Editing a nanobody against YtxJ, one step at a time

The surface covered by the starting nanobody lay mainly toward the C-terminal end of the bacillithiol system redox-active protein YtxJ. It combined strand residues, including an acidic aspartate, with a proline and a phenylalanine in the tail. Every structure and every effect on binding described here came from computational prediction, and none was measured.

Target sequence: MLSEHVKELHKQEEWEEVLVRSQDHPVLLLKHSTTCPISARAYREFMAFVGSNASDPAQKMEYRIVKVIESRTLSRRIAEDTEVHHESPQVLLLDSGQVIQHTSHGKITRKRLLQWAQNPFG

Starting nanobody: QVQLVESGGGSVQAGGSLRLSCAASGSISSFDYVGWFRQAPGKEREGVAALRVSNGRTYYANSVKGRFTVSLDNAKNTVYLQMNSLKPEDTALYYCAARVARAGGGRGVENFDYWGQGTQVTVSA

Backbone model:
């Protein structure tokens, strides 16, 4: 179940819009596998982070999910465009058309994502 | 080769203001980020403020948000840091830095390619 703040990517042009939107605000993208227990945990961590960060008016971040099995071609293009090796689950933090942070699997935690949001210098 | 030269540092009492300048020997438009870092004695160098050259978007450490303003004058190849409501904990050596445009990476210290020699800011209680 998606939060009102999270949009799922299905089409190439929606991904292209993410790159454009990232010129204005950071965009956090979760690559999610609906059949993987590790990805289910990462999904819960991601959604917990979104729930707290999206309610902060000082945090101007956008949130996206791509389902990597249902959208294989799009998932491959994202890896090609960002030059970040595909993993699932994986989060990518996009800013100005570039990935500035990424992590995968069990390292996807609400705590780590909060650190990314609150420190623009890494 | 680009050189960055900071100026405007000095001593001031808490609550005071200073404006730092950073002159670049070449065009700043070739960088994707320009900004300011600082290093207090015994501490790691940390980001203070940065500006994305292409669109003017600014980034601030939480400790300086609302008090410091970074800006860029393209005509003068100069980056400024206006520091208001200064506190003793702002005491540090302030460095100007620039990042060559490239894919990937963030705004951390390790991603900036050119650095000035620094200008000292001292804030007394």
């Amino acid at each position: 179940m998606l939060s009102e703040h999270v949009k799922e990517l299905h089409k190439q042009e929606e991904w292209e819009e993410v790159l454009v939107r990232s010129q204005d605000h950071p965009v956090l993208l979760l690559k999610h596998s609906t059949t993987c227990p590790i990805s289910a945990r990462a999904y819960r961590e991601f959604m917990a982070f979104v729930g707290s960060n999206a309610s902060d008016p000082a945090q101007k971040m956008e949130y996206r999910i791509v389902k990597v099995i249902e959208s294989r071609t799009l998932s491959r293009r994202i890896a090609e465009d960002t030059e970040v090796h595909h993993e699932s689950p994986q989060v990518l933090l996009l800013d100005s058309g570039q990935v500035i942070q990424h992590t995968s699997h069990g390292k996807i935690t609400r705590k780590r994502l909060l650190q990314w949001a609150q420190n623009p210098f890494g | 080769q680009v050189q960055l030269v900071e100026s405007g540092g000095g001593s001031v009492q808490a609550g005071g203001s200073l404006r730092l300048s950073c002159a670049a020997s070449g065009s700043i438009s070739s960088f994707d980020y320009v900004g300011w870092f600082r290093q207090a004695p015994g501490k790691e160098r940390e980001g203070v403020a940065a500006l994305r050259v292409s669109n003017g978007r600014t980034y601030y450490a939480n400790s300086v948000k609302g008090r410091f303003t970074v800006s860029l004058d393209n005509a003068k190849n100069t980056v400024y840091l206006q520091m208001n409501s200064l506190k003793p904990e702002d005491t540090a050596l302030y460095y100007c830095a620039a990042r060559v445009a490239r894919a990937g990476g963030g705004r951390g210290v390790e991603n900036f390619d050119y650095w000035g020699q620094g200008t000292q800011v001292t804030v007394s209680a």

Numbering runs sequentially along each chain, without an antibody scheme. Residues belong to the binder unless marked as the target's. Each step edited the incumbent, the best design up to that point.

The first step was V53→T + A103→P. V53 in CDR2 had no lasting target contact, and A103 in CDR3 grazed target Q98. With these edits, predicted binding went up, and the variant became the incumbent. T53 still made no steady contact, while P103 brushed target E83 and Q98. Proline may have stiffened the loop, but neither edit was tested alone.

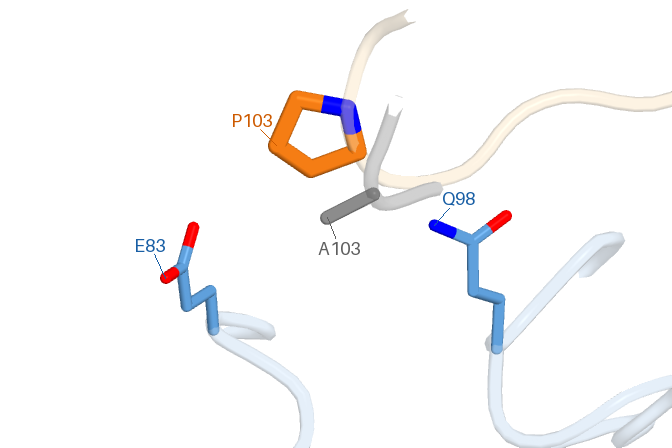
A103→P beside target E83 and Q98, with the old side chain gray, the new one orange and target residues blue. Dashes in these pictures mark polar contacts in a single prediction; only those that persist from model to model count as bonds in the text.

Next came R57→Y + Y59→V in CDR2. R57 had formed a salt bridge with target D95 and a hydrogen bond to the target's S22 backbone. Y59 had hydrogen-bonded to target D95 and rested against it and target P120. The pair left a far weaker predicted binder, with no reliable placement. Losing the charge and rearranging the hydrogen-bond donors around the aspartate probably hurt.

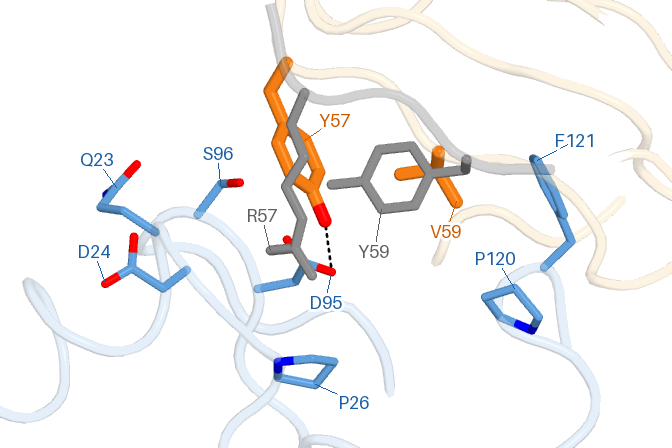
R57→Y + Y59→V near target D95, S96 and P120.

G106→Q changed a CDR3 glycine that lightly touched target I100. This variant's computed binding was far weaker than the incumbent's, and its position was uncertain. The loop may have needed glycine's small size or backbone freedom.

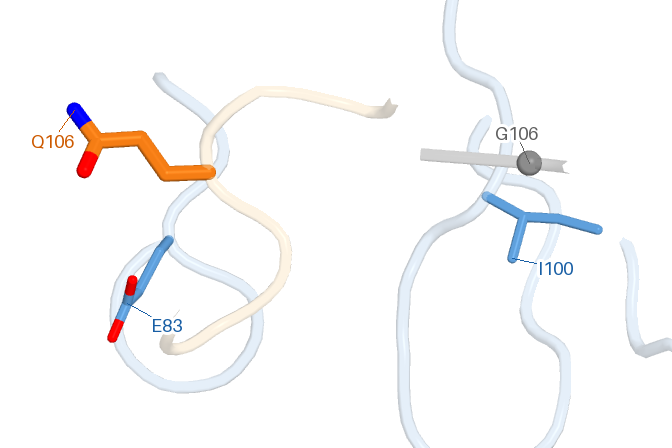
G106→Q laid onto the earlier pose, near target E83 and I100.

R57→Y + G108→F replaced the arginine paired with target D95 and a CDR3 glycine that skimmed target F121. With both rings introduced, predicted binding fell steeply. No dependable pose emerged, and either the lost charge or the added bulk could have been responsible.

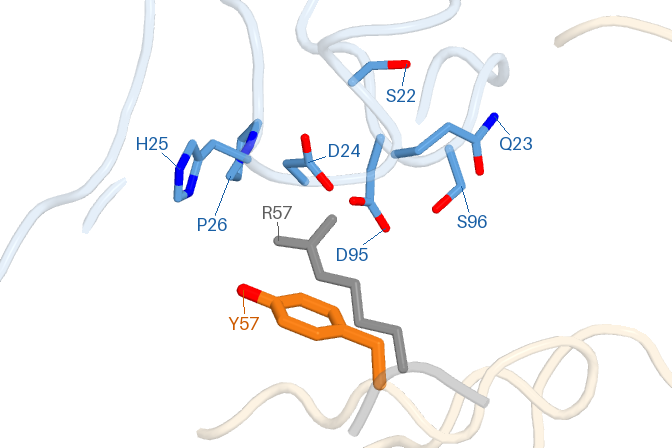
R57→Y near target S22, P26 and D95.

R57→Y + Y59→K exchanged both partners of target D95, moving the positive charge along the chain. This left the nanobody a much poorer binder in the prediction, without a settled pose. Lysine at 59 apparently could not make up for the original arrangement.

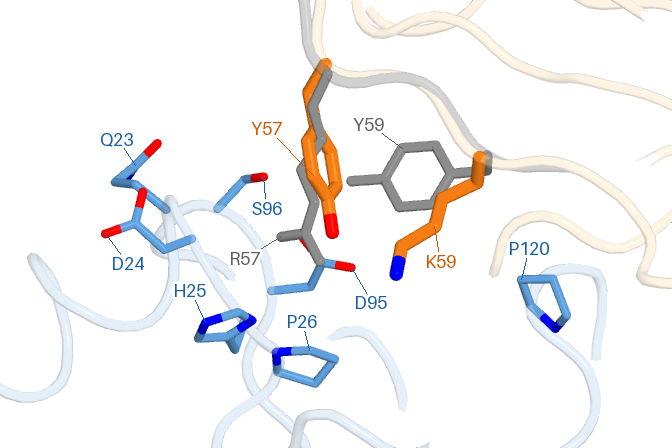
R57→Y + Y59→K laid onto the earlier pose, near target D95 and P120.

Y59→N + P103→F altered the tyrosine against target D95 and P120 and the proline brushing target E83 and Q98. The variant's modelled binding was far below the incumbent's, and its contacts could not be trusted. Losing either the tyrosine's broad face or the proline's constraint might explain it.

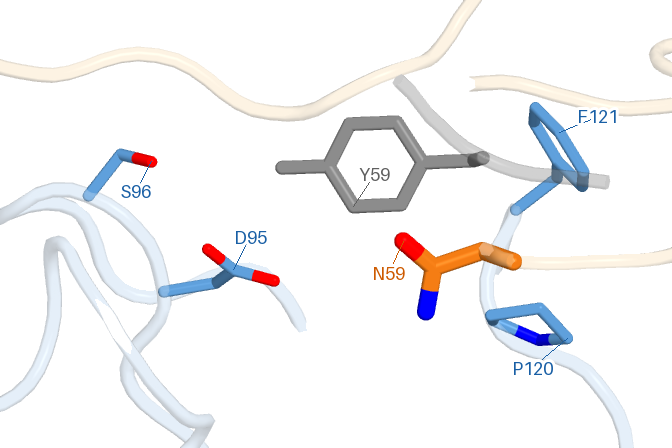
Y59→N near target D95, P120 and F121.

G108→N changed only the glycine at the edge of target F121. With asparagine there, expected binding dropped sharply, and the nanobody had no clear placement. This single edit suggested that position 108 had little tolerance for a side chain.

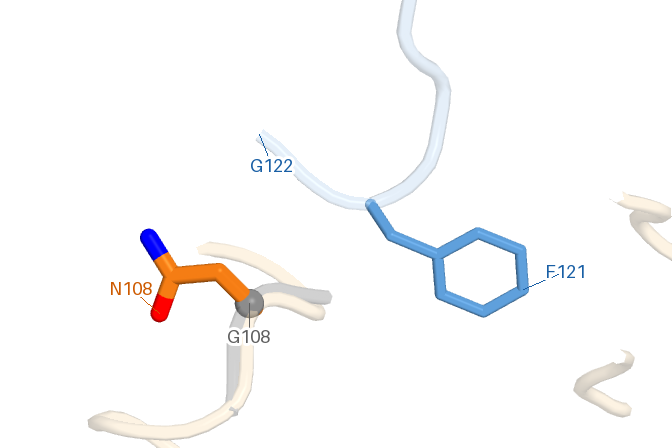
G108→N laid onto the earlier pose, beside target F121 and G122.

R102→K + G106→M changed CDR3 residues in faint contact with target Q98 and I100, respectively. The edits left a far weaker predicted binder of uncertain orientation. That fitted a need for glycine at 106, although the lysine may also have contributed.

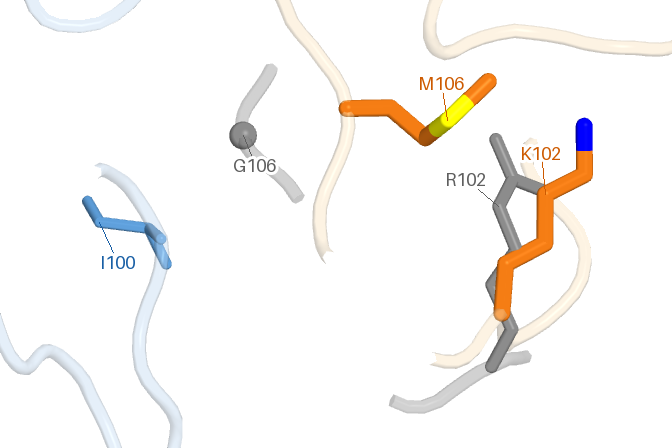
R102→K + G106→M laid onto the earlier pose, near target I100.

R107→I replaced a CDR3 arginine that had a salt bridge to target D95, a hydrogen bond to the target's P120 backbone, and packing against target P120 and F121. This variant's predicted binding was far stronger than the incumbent's, and it was carried forward.

The pose shifted. I107 nestled against target I100, P120 and F121 and made a backbone-to-backbone hydrogen bond with that I100. G47 and R57 gained hydrogen bonds to target N119 and S96, respectively, and R52 moved from target S96 to Q98. Y59 lost its hydrogen bond to target D95 and its packing on target P120. A branched hydrocarbon probably suited this nonpolar patch better than a long charged chain, so even a well-connected residue was worth questioning.

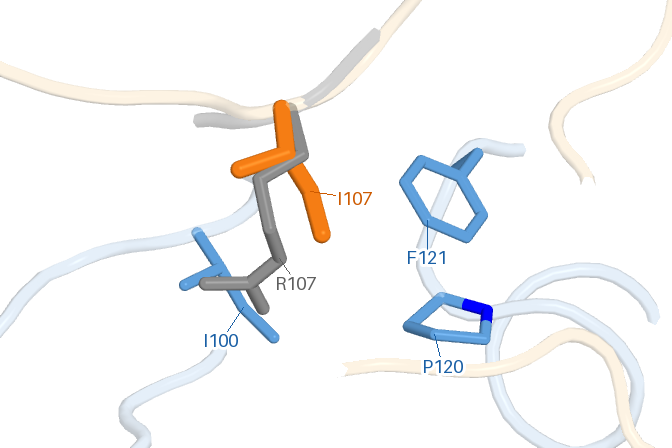
R107→I with the old binder laid onto the new pose, among target I100, P120 and F121.

P103→Y + G104→Y changed the proline now resting on target E83 and a glycine grazing target T82, E83 and V84. With the tyrosines in place, computed binding went far down and no credible pose remained. The rings may have crowded or reshaped a compact turn.

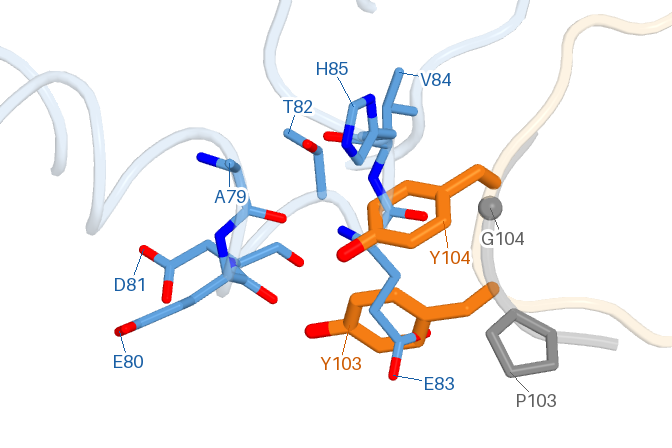
P103→Y + G104→Y laid onto the earlier pose, near target T82, E83 and V84.

D32→E + V109→I lengthened a CDR1 residue with no steady contact and a CDR3 residue that just reached target F121. The pair left a stronger predicted binder, which became the incumbent. E32 brushed target Q98, and the I109 backbone hydrogen-bonded to that of target F121. Better seating of the tail is plausible, though the credit cannot be divided between the edits.

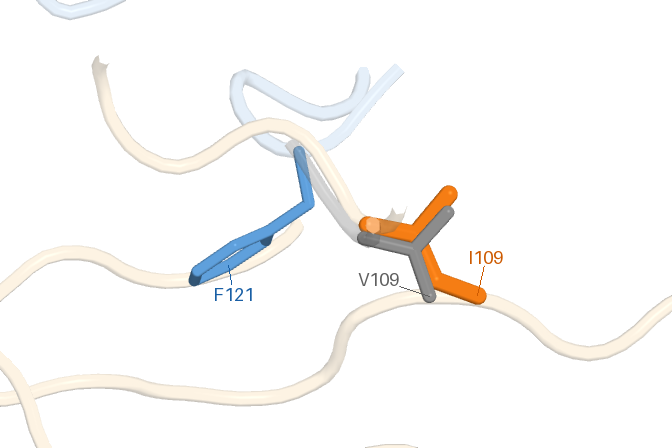
V109→I beside target F121.

Y33→T + G108→F changed a CDR1 tyrosine lightly touching target Q98 and I100, and the glycine skimming target I100, Q101 and F121. The variant's modelled binding was far weaker than the incumbent's. F108 lay against target Q101 and F121, while T33 lost contact. The pose shifted, giving CDR2 new hydrogen bonds to target Q23, D24 and S96 but undoing the G47, R52 and R57 contacts gained with I107. The ring may have displaced the binder.

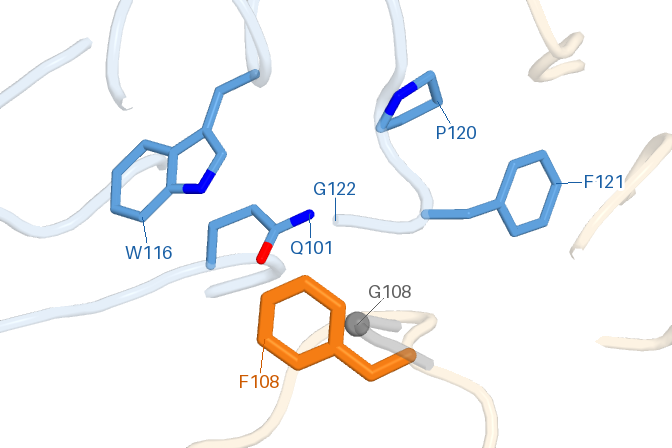
G108→F near target Q101, W116 and F121.

A50→L + Y59→H altered a CDR2 alanine against target F121 and the tyrosine against target D95 and I100. With these edits, predicted binding fell a long way. Both positions kept their partners, H59 also reached target F121, and E32 hydrogen-bonded to target Q98. However, framework F37 and A61 lost their packing on target F121 and N119, and N62 lost a hydrogen bond to target Q118. The larger leucine may have pushed the tail off the framework.

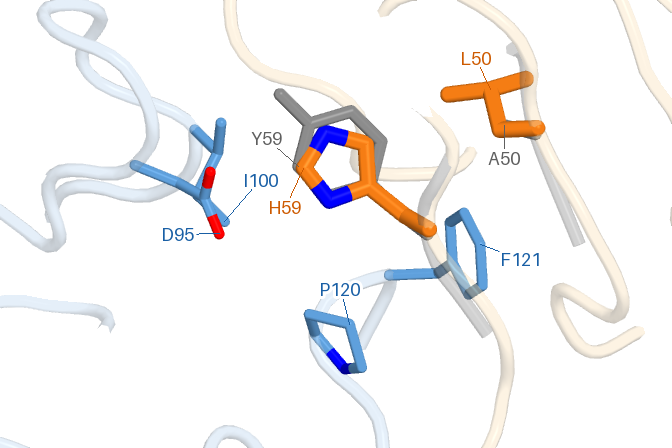
A50→L + Y59→H near target D95, I100 and F121.

Y59→A + G105→K changed that same tyrosine and a CDR3 glycine grazing target I100 and H102. This left a much weaker computed binder. A59 only brushed target P120 and F121, and K105 target V99. E32, R52 and R57 gained hydrogen bonds, but those from N62 to target A117 and from G104 to target E83 disappeared. The gains apparently could not offset the lost packing and backbone contacts.

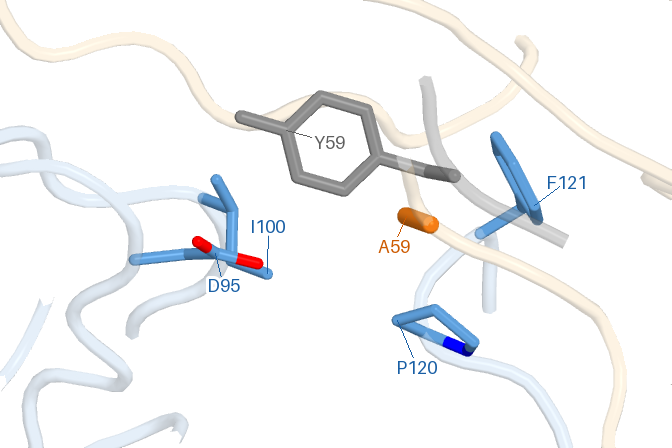
Y59→A near target D95, I100 and P120.

Y33→A + P103→I replaced the tyrosine bordering target Q98 and I100 and the proline on target E83. Predicted binding for this variant was far below the incumbent's. A33 had no steady contact, I103 scarcely reached target E83, and R57 lost its hydrogen bond to target S96. Either original residue may have supported the loop's shape.

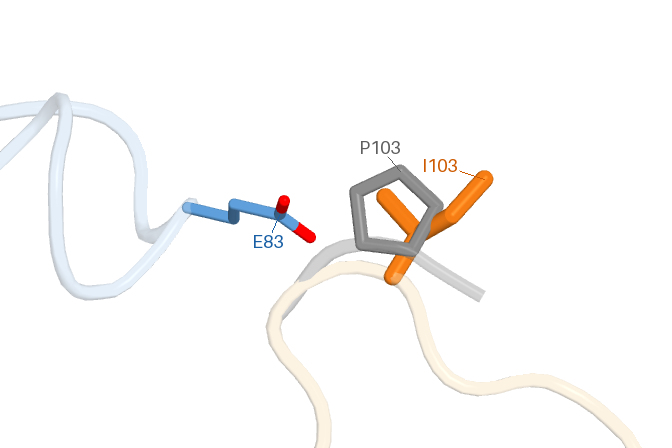
P103→I beside target E83.

P103→A + I107→R restored starting residues in place of the proline on target E83 and the isoleucine against target I100, P120 and F121. With both reverted, expected binding dropped steeply, and no reliable pose was found. This agreed with the earlier benefit of I107, though losing proline may have added to the cost.

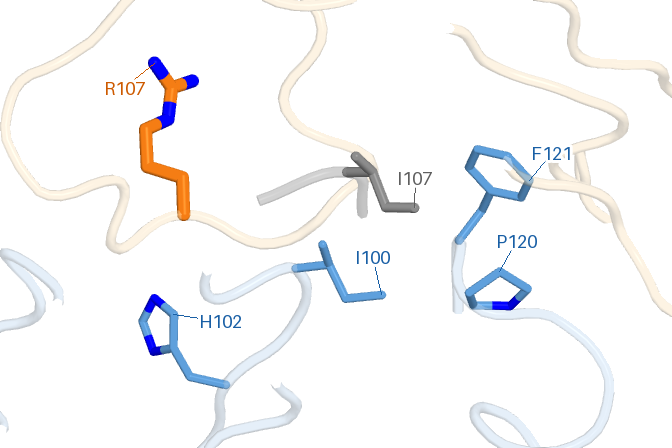
I107→R laid onto the earlier pose, near target I100, P120 and F121.

G108→T changed the glycine skimming target I100, Q101 and F121. It left a far weaker predicted binder. T108 pressed on target F121, but I109 lost its backbone bond to that residue, and N62 lost a hydrogen bond to target Q118. The side chain probably disturbed the close fit between loop and tail.

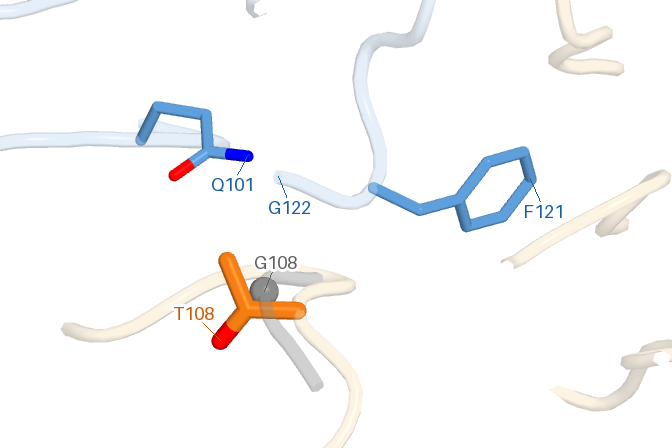
G108→T near target Q101, F121 and G122.

G108→S + I109→Q changed the same glycine and the isoleucine whose backbone bonded to target F121. This variant's computed binding was weaker than the incumbent's. S108 hydrogen-bonded to target Q101 and the target's F121 backbone, and Y59 gained packing on that phenylalanine, but Q109 lost the backbone bond. Small serine may have been less disruptive than other replacements at 108, although it was not tested alone.

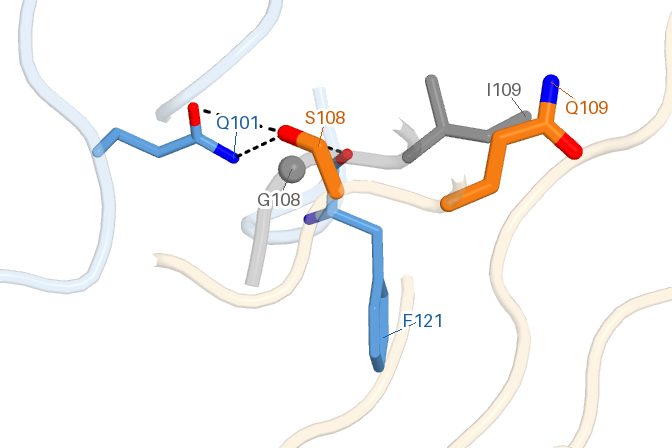
G108→S + I109→Q near target Q101 and F121.

The best design overall carried D32→E + V53→T + A103→P + R107→I + V109→I. It was predicted to bind far better than the starting nanobody, through a confidently modelled interface.

Final nanobody: QVQLVESGGGSVQAGGSLRLSCAASGSISSFEYVGWFRQAPGKEREGVAALRTSNGRTYYANSVKGRFTVSLDNAKNTVYLQMNSLKPEDTALYYCAARVARPGGGIGIENFDYWGQGTQVTVSA

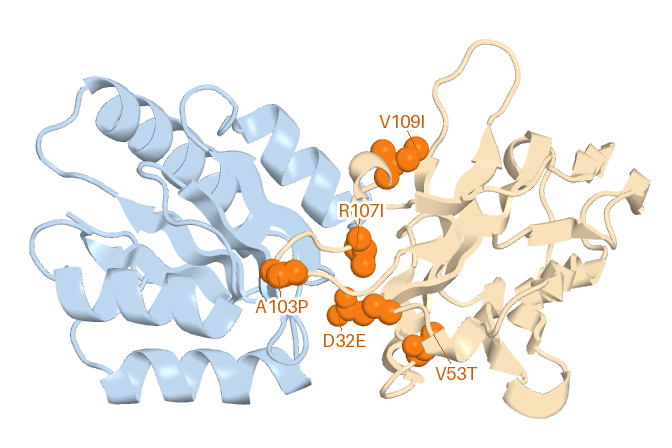
The final complex, with the target pale blue, the binder pale orange and side chains that differ from the start as orange spheres.

The predictions favored a binder that enclosed the target's nonpolar patch of I100, P120 and F121. Its clearest need was a branched hydrophobic residue at 107, with F37 and a small A50 also against target F121. Backbone hydrogen bonds from G104, I107 and I109 held CDR3 in place, while framework G47, A61 and N62 met target A117 to N119. Positive R57 and aromatic Y59 beside target D95, and proline at 103 beside target E83, were also favored, although that evidence came from paired edits.

The predictions disfavored arginine at 107 and side chains in place of the CDR3 glycines, most clearly at 106 and 108. New contacts did not compensate when they came at the cost of the hold on the target's tail.